# Reading the edits to a nanobody designed against an antitoxin

The target is an antitoxin, or possibly one domain of it: MCQISIKIPDAVLYDTHMSADEAAEFARRTVAMGYYTQNNVSIGYCAQIAGMTEEDFIKYLGQNQISIFQFGSKKEFMEELTNA

The starting nanobody, numbered sequentially along its chain: EVQLVESGGGLVQAGGSLRLFCAASGFTLSDYLTAWLRQAPGKRREWVADIESNGIIDYADSVKDRFTISRDNAKNTVSLQMNSLKPEDTAIYFCARVDLLELLVGGISPPESAYWGQGTQVTVSS

This is the structural model for those sequences.
């Protein structure tokens, strides 16, 4: 497990009305979503980063209008359903 | 028992419209991805549209702006409204239930994730 620390200007937390704990939760979810959409990290690892179950992370993606299909051709995937 | 039954196919003139239905029994459609694929004579099955369990919708480029997928949770059905039909839309249309959760975290293969209906014929005459 790797720990990464982020410094946030006090004015940002003040202006957004976030406690340190709320900012930490926001950062975890934002980082998890960025790894999923931009770095091809698996649902399982992204859910772990976000502090969620995999089912809840999939729901969280949907609430943010993000498809579970982030990489590769949707057409090729759907047509692979027929290769049995 | 799990069943998927397609209906609404038929013969239609080019430029016309049809609405297809996929009715599910034995499971809740909104727990899964539901896809429409089609197969023209002599061709492989081609993806048309899908709706994810969370409601996110996607379309193949060839049908975008002409076809609309929707889901009715109360009736446990998914439908495909097909407008401005062309002869190249002629095919057998299949609905499929896809278990994305089991695929992504359970380690099953794509063919293993899919349960198919029997298909409904759509014929578009010129």
């Amino acid at each position: 497990m790797c720990q990464i620390s982020i410094k946030i200007p006090d004015a940002v937390l003040y202006d957004t009305h976030m406690s340190a704990d709320e900012a930490a939760e926001f950062a975890r979810r934002t980082v998890a979503m960025g790894y999923y959409t931009q770095n091809n990290v698996s649902i399982g690892y992204c859910a772990q980063i976000a502090g969620m179950t995999e089912e809840d992370f999939i729901k969280y993606l949907g609430q943010n209008q993000i498809s579970i299909f982030q990489f590769g051709s949707k057409k090729e995937f759907m047509e692979e359903l027929t290769n049995a | 028992e799990v069943q998927l039954v397609e209906s609404g196919g038929g013969l239609v003139q080019a430029g016309g419209s049809l609405r297809l239905f996929c009715a599910a029994s034995g499971f809740t459609l909104s727990d899964y991805l539901t896809a429409w694929l089609r197969q023209a004579p002599g061709k492989r099955r081609e993806w048309v549209a899908d709706i994810e369990s969370n409601g996110i919708i996607d379309y193949a480029d060839s049908v975008k702006d002409r076809f609309t997928i929707s889901r009715d949770n109360a009736k446990n059905t998914v439908s495909l409204q097909m407008n401005s039909l062309k002869p190249e839309d002629t095919a057998i249309y299949f609905c499929a239930r896809v278990d994305l959760l089991e695929l992504l975290v359970g380690g099953i293969s794509p063919p293993e994730s899919a349960y198919w209906g029997q298909g409904t014929q759509v014929t578009v005459s010129s």

All structures and binding changes here are computed predictions, not experimental observations.

## 1. E52Y/I56L

What happens when E52Y/I56L puts tyrosine and leucine into the nanobody's CDR2? The pair is predicted to weaken binding, so the starting design remains the baseline, the best design so far. There, binder Glu52 hydrogen-bonds to target Ser67 and the backbone of Ile68, while binder Ile56 lies along target Gln65, Ile66 and Ser67. The mutant cannot be placed reliably, but losing the glutamate's hydrogen bonds is a plausible cost.

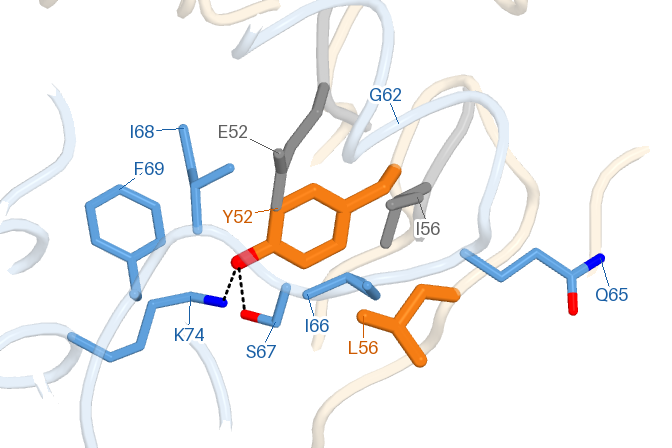
E52Y/I56L, with old side chains in gray, new ones in orange and target residues, including Gln65 through Phe69, in blue. These views use one predicted model apiece and draw its polar contacts as dashes; the discussion ignores those that don't recur across predictions.

## 2. P111L

How does P111L, a single edit in CDR3, fare? It is predicted to be deleterious and is dropped. Binder Pro111 rests against Leu81, Asn83 and Ala84 at the end of the target chain. Proline also restricts the backbone, so leucine may loosen the loop in this particular baseline, though there is no dependable structure to confirm it.

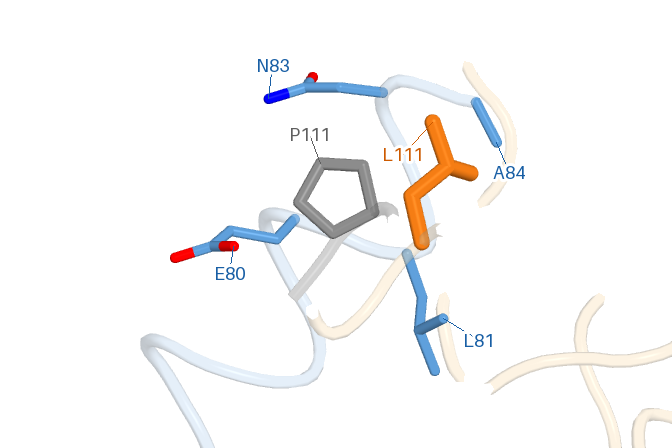
P111L beside target Glu80, Leu81, Asn83 and Ala84.

## 3. I56Q/V105S

What if I56Q/V105S makes one position polar in each of CDR2 and CDR3? Binding is predicted to weaken, and the baseline stands. Binder Ile56 covers the target loop from Gln65 to Ser67, and binder Val105 meets Glu54 on a target helix. Even polar residues offer carbon surfaces, which branched hydrophobic side chains may cover better. The new contacts are uncertain.

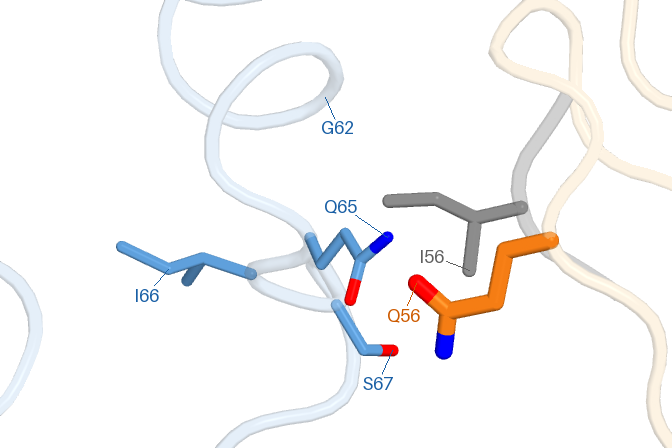
I56Q with target Gly62, Gln65, Ile66 and Ser67.

## 4. E52W/P110M

How do the larger side chains of E52W/P110M affect the design? They are predicted to be damaging, and neither is kept. Tryptophan cannot accept hydrogen bonds as binder Glu52 can, and methionine replaces the compact CDR3 proline that sits against target Phe77 and Glu80. With the mutant's position unresolved, either edit could be responsible.

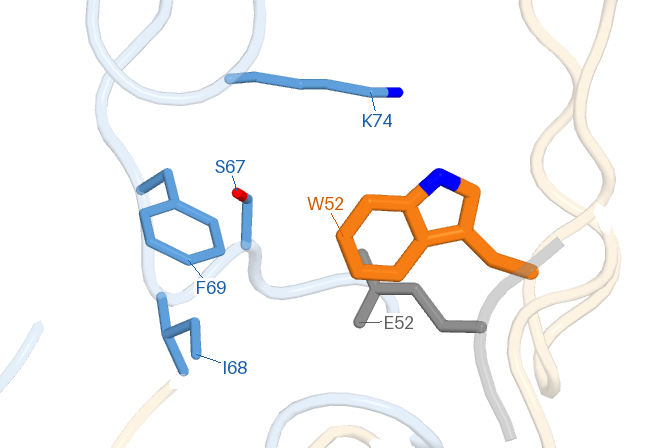
E52W near target Ser67, Ile68, Phe69 and Lys74.

## 5. P110I/A114I

What comes of placing two isoleucines in CDR3 with P110I/A114I? This mutant is predicted to weaken binding and is set aside. Binder Pro110 contacts target Phe77 and Glu80, and binder Ala114 touches Leu81 on the same target helix. Side chains that branch close to the backbone might crowd this helix or reshape CDR3, but the modelled complex is too uncertain to tell.

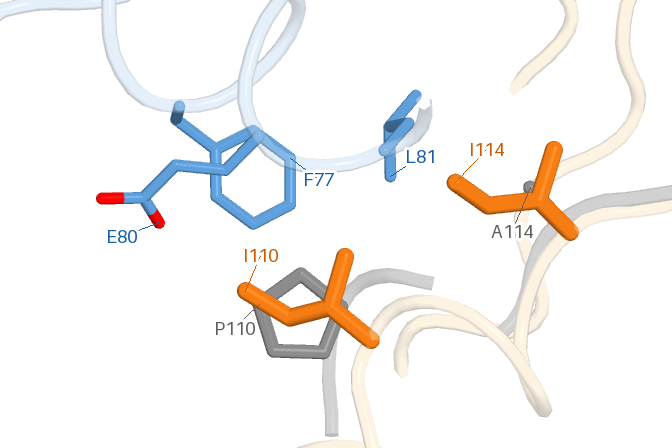
P110I/A114I laid onto the baseline's pose, with target Phe77, Glu80 and Leu81.

## 6. E52K/L101V

What does E52K/L101V, a charge reversal plus a shorter CDR3 side chain, do? The combination is predicted to be deleterious, leaving the baseline unchanged. Lysine probably cannot reproduce the hydrogen bonding of binder Glu52 to the target loop, and valine may fall short of target Glu55, which binder Leu101 reaches. Both ideas rest on the old contacts alone.

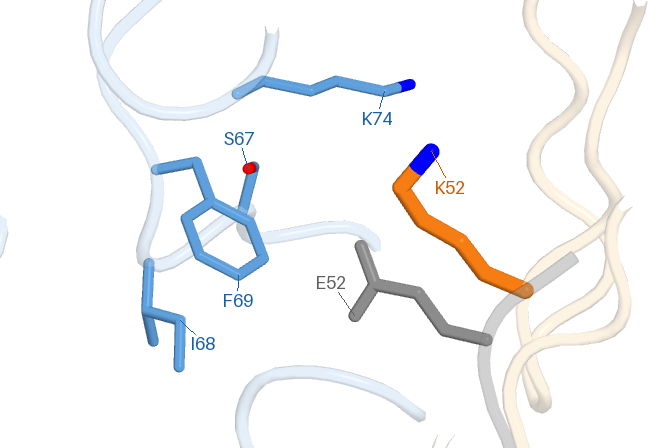
E52K alongside target Ser67, Ile68, Phe69 and Lys74.

## 7. E52V/D58K

What follows when E52V/D58K replaces two acidic residues in CDR2? The edits are predicted to be damaging and are discarded. Binder Asp58 forms a salt bridge with target Lys74, so lysine here would be expected to turn attraction into repulsion. Valine also lacks the hydrogen-bonding group of binder Glu52. No trustworthy arrangement emerges, and the two effects cannot be separated.

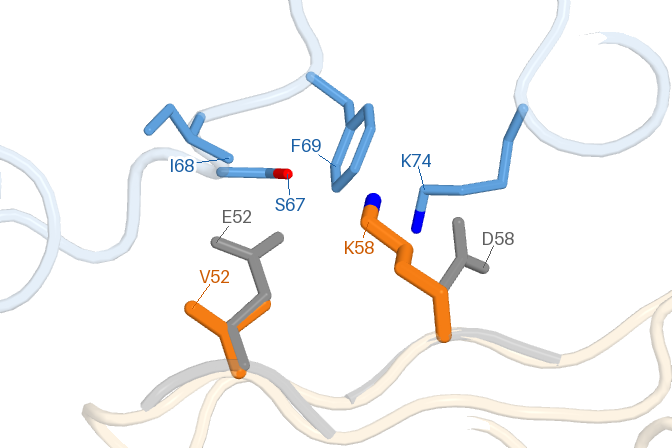
E52V/D58K overlaid on the baseline's pose, with target Ser67, Ile68, Phe69 and Lys74.

## 8. E52I/A114Y

How does the design respond to isoleucine and tyrosine in E52I/A114Y? Predicted binding weakens, so the baseline stays. Isoleucine offers no polar group to target Ser67, and tyrosine needs much more room than binder Ala114 takes beside target Leu81. Where they settle is unclear. Every replacement of binder Glu52 so far has come with a second edit, so its importance is suggested but not isolated.

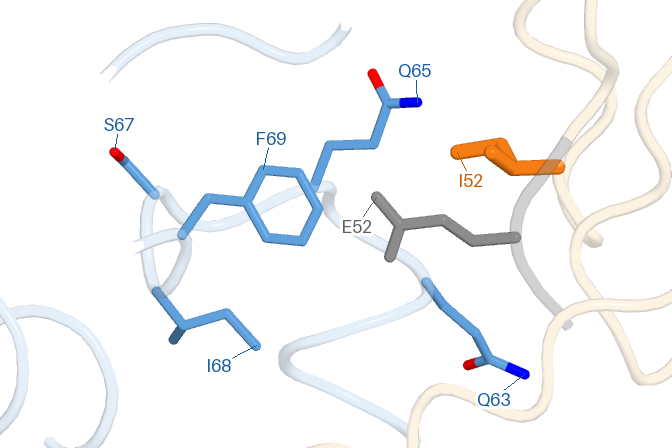
E52I among target Gln63, Gln65, Ser67, Ile68 and Phe69.

## 9. S113P

What is the effect of adding a proline to CDR3 through S113P? It is predicted to be deleterious, and serine stays. Binder Ser113 only grazes target Leu81, and the mutant has no reliable placement, so contacts do not explain the result. Proline removes a backbone hydrogen-bond donor and limits backbone angles, which may disturb the loop's shape.

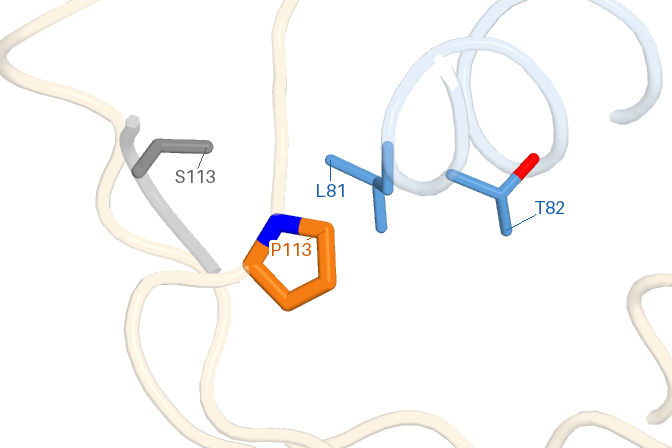
S113P laid onto the baseline's pose, near target Leu81 and Thr82.

## 10. L101V/L104R

What if L101V/L104R exchanges two CDR3 leucines for valine and arginine? The exchange is predicted to weaken binding and is not carried forward. Binder Leu101 touches target Glu55, while binder Leu104 makes a hydrophobic contact with target Ile68. Burying arginine's charge there could be costly, as could valine's shorter reach, although the mutant's geometry remains in doubt.

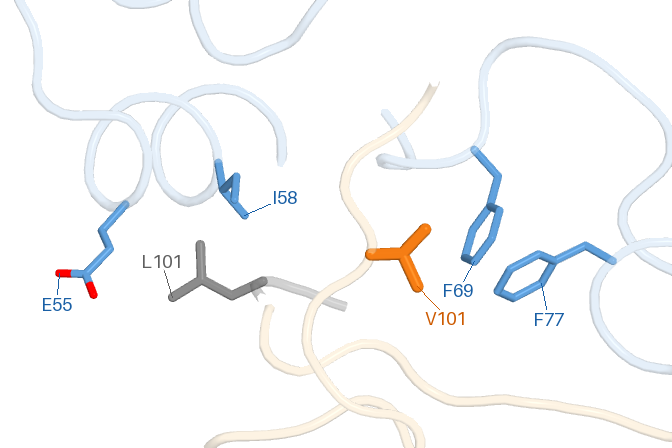
L101V superimposed on the baseline's pose, with target Glu55, Ile58, Phe69 and Phe77.

## 11. A35I/D58Q

How does A35I/D58Q fare, enlarging a CDR1 residue and neutralizing a CDR2 charge? It is predicted to strengthen binding and becomes the baseline. Binder Ala35 scarcely reaches target Met78, whereas Ile35 fits against it. Binder Gln58 trades the salt bridge with target Lys74 for a hydrogen bond.

Elsewhere, binder Arg44 gains a hydrogen bond to target Asn83, and binder Val98 meets target Phe77. Binder Leu33 loses target Met78, and binder Trp47 loses target Lys75 and Glu79. Better filling beside Met78 is a reasonable explanation, but neither edit is tested alone here.

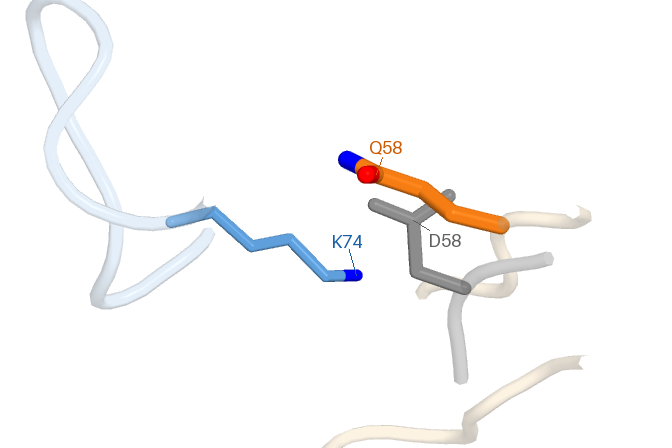
D58Q next to target Lys74.

## 12. L33Y

What does an aromatic ring do in CDR1, introduced by L33Y? The edit is predicted to be beneficial and joins the baseline. Binder Leu33 contacts target Phe69, and Tyr33 keeps that contact while also reaching target Phe77. The broader ring probably suits this site because it spans aromatic side chains from both the target's loop and its helix.

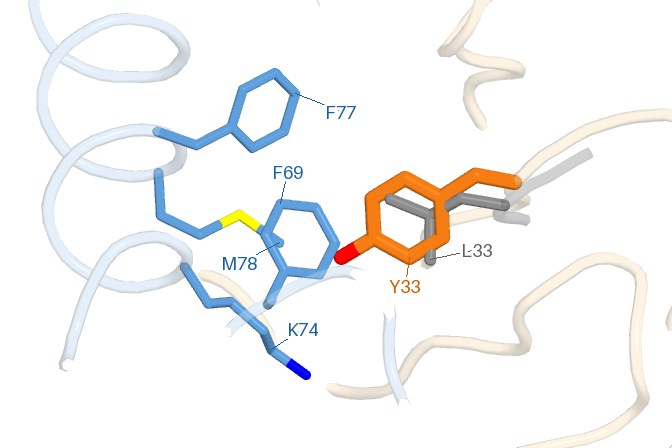
L33Y with target Phe69, Lys74, Phe77 and Met78.

## 13. I35A

What happens when I35A returns this CDR1 position to alanine? Binding is predicted to weaken sharply, so isoleucine is retained. In this baseline, binder Ile35 nestles against target Phe77 and Met78, and without it the complex cannot be modelled with confidence. Alanine's methyl group likely leaves a hydrophobic gap that this version of the nanobody cannot make up for.

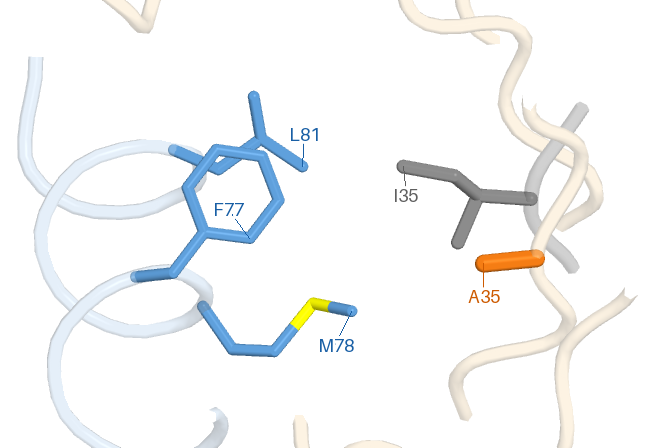
I35A beside target Phe77, Met78 and Leu81.

## 14. L103V/P111L

What comes of pairing a shorter side chain with a proline replacement in CDR3, as L103V/P111L does? The pair is predicted to be advantageous and forms the new baseline. Binder Val103 only brushes target Phe77, which Leu103 contacted more fully, and binder Leu111 keeps the proline's contact with target Ala84.

The gains lie elsewhere: binder Glu52, Leu100 and Leu101 pick up target Phe69, Phe77 and Ile58, respectively, which suggests that CDR3 settles differently. P111L alone is predicted to be deleterious in the starting design, so its effect seems to depend on the surrounding residues.

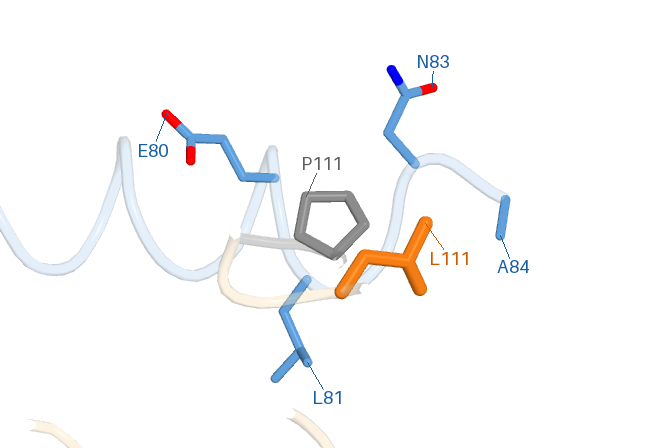
P111L with target Glu80, Leu81, Asn83 and Ala84.

## 15. Y33I/D50N

What if Y33I/D50N swaps the CDR1 ring for isoleucine and a CDR2 acid for its amide? This is predicted to be damaging, and the baseline holds. Binder Tyr33 by now touches target Phe69, Phe77 and Met78, of which Ile33 keeps only Phe69. Binder Asn50 lies against target Met78 but lacks the aspartate's salt bridge to target Lys74, and binder Gln58 loses its hydrogen bond to that lysine. New contacts, including a hydrogen bond from Gln58 to target Ser67, apparently do not compensate.

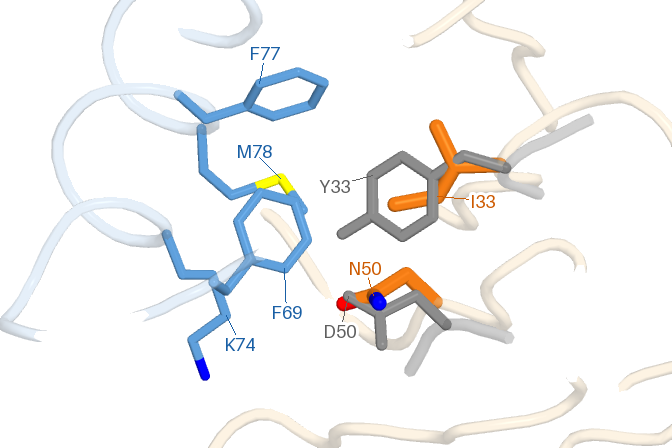
Y33I/D50N near target Phe69, Lys74, Phe77 and Met78.

## 16. I35A

How does I35A fare in the current baseline? It is predicted to be roughly neutral, and the baseline keeps Ile35. Binder Ala35 loses the contact with target Met78 and finds no stable replacement, while binder Leu111 slips away from target Ala84. These losses do not explain the tolerance. Only L103V/P111L distinguishes this mutant from mutant 13, so the altered CDR3 may make the interface less reliant on position 35.

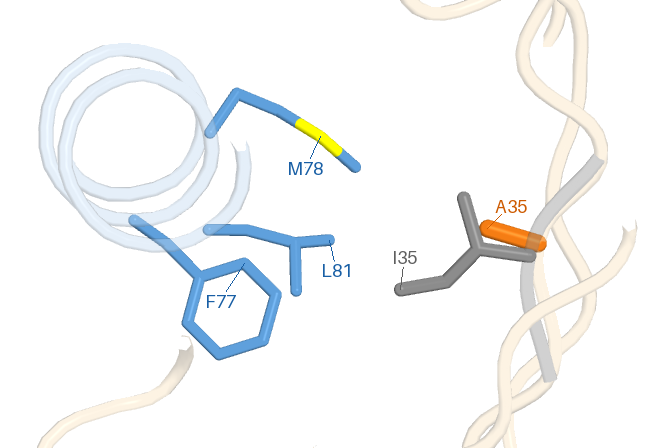
I35A with target Phe77, Met78 and Leu81.

## 17. Q58D/L111E

What results when Q58D/L111E adds negative charge to CDR2 and CDR3? The edits are predicted to strengthen binding, and both are kept. Binder Asp58 restores the salt bridge to target Lys74 in place of glutamine's hydrogen bond. Binder Glu111 still touches target Ala84, and binder Leu100 gains contact with target Ile68. The charge pair is an appealing explanation, but its share cannot be separated from that of Glu111.

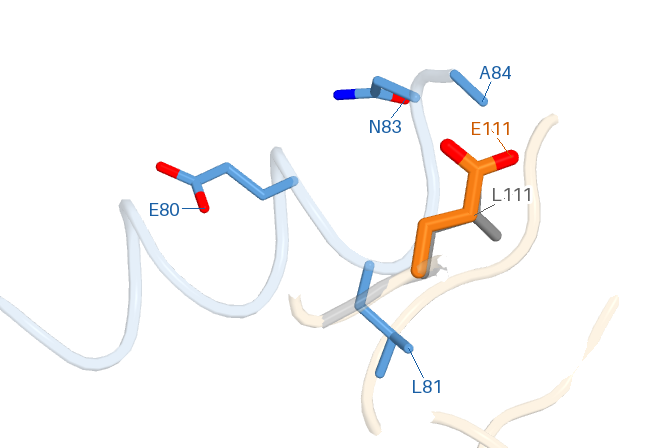
L111E beside target Glu80, Leu81, Asn83 and Ala84.

## The final design and what the target favors

Mutant 17 is the best design overall: EVQLVESGGGLVQAGGSLRLFCAASGFTLSDYYTIWLRQAPGKRREWVADIESNGIIDYADSVKDRFTISRDNAKNTVSLQMNSLKPEDTAIYFCARVDLLEVLVGGISPEESAYWGQGTQVTVSS

It differs from the start by L33Y/A35I/L103V/P111E and is predicted to bind far better, with a confidently modelled interface.

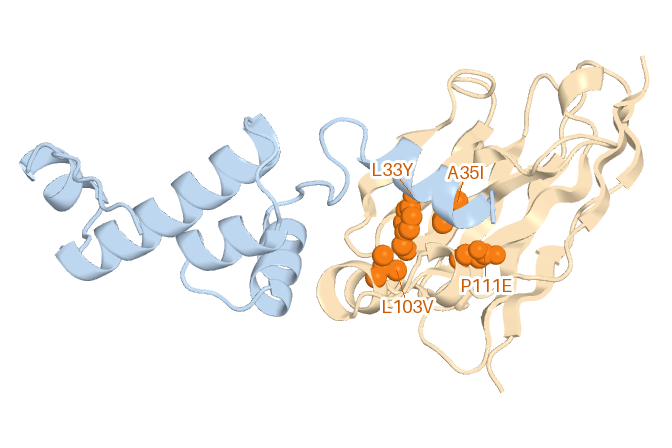
The whole final complex, with the target in pale blue, the binder in pale orange and the side chains of L33Y/A35I/L103V/P111E as orange spheres.

The predictions favor hydrophobic cover over the target helix bearing Phe77, Met78 and Leu81. On the binder, that means an aromatic Tyr33, which also reaches target Phe69, and a branched Ile35, whose importance varies with CDR3. Binder Leu37, Trp47, Val98, Leu100, Pro110 and Trp116 complete this cover, while Leu101 and Leu104 extend it toward target Ile58 and Ile68.

Around that core, the predictions favor matched polar groups: acidic binder residues at 50 and 58 for target Lys74, and binder Glu52 for target Ser67 and the Ile68 backbone, with binder Ile56 alongside. Binder position 111 can hold proline, leucine or glutamate, depending on context.

They disfavor proline at binder position 113 and combinations that replace binder Glu52 or Pro110, enlarge Ala114, remove the Tyr33 ring and Asp50 charge, or put positive charge at 58 or 104. Most of these cautions come from paired edits, so they apply more firmly to the pairs than to any single residue.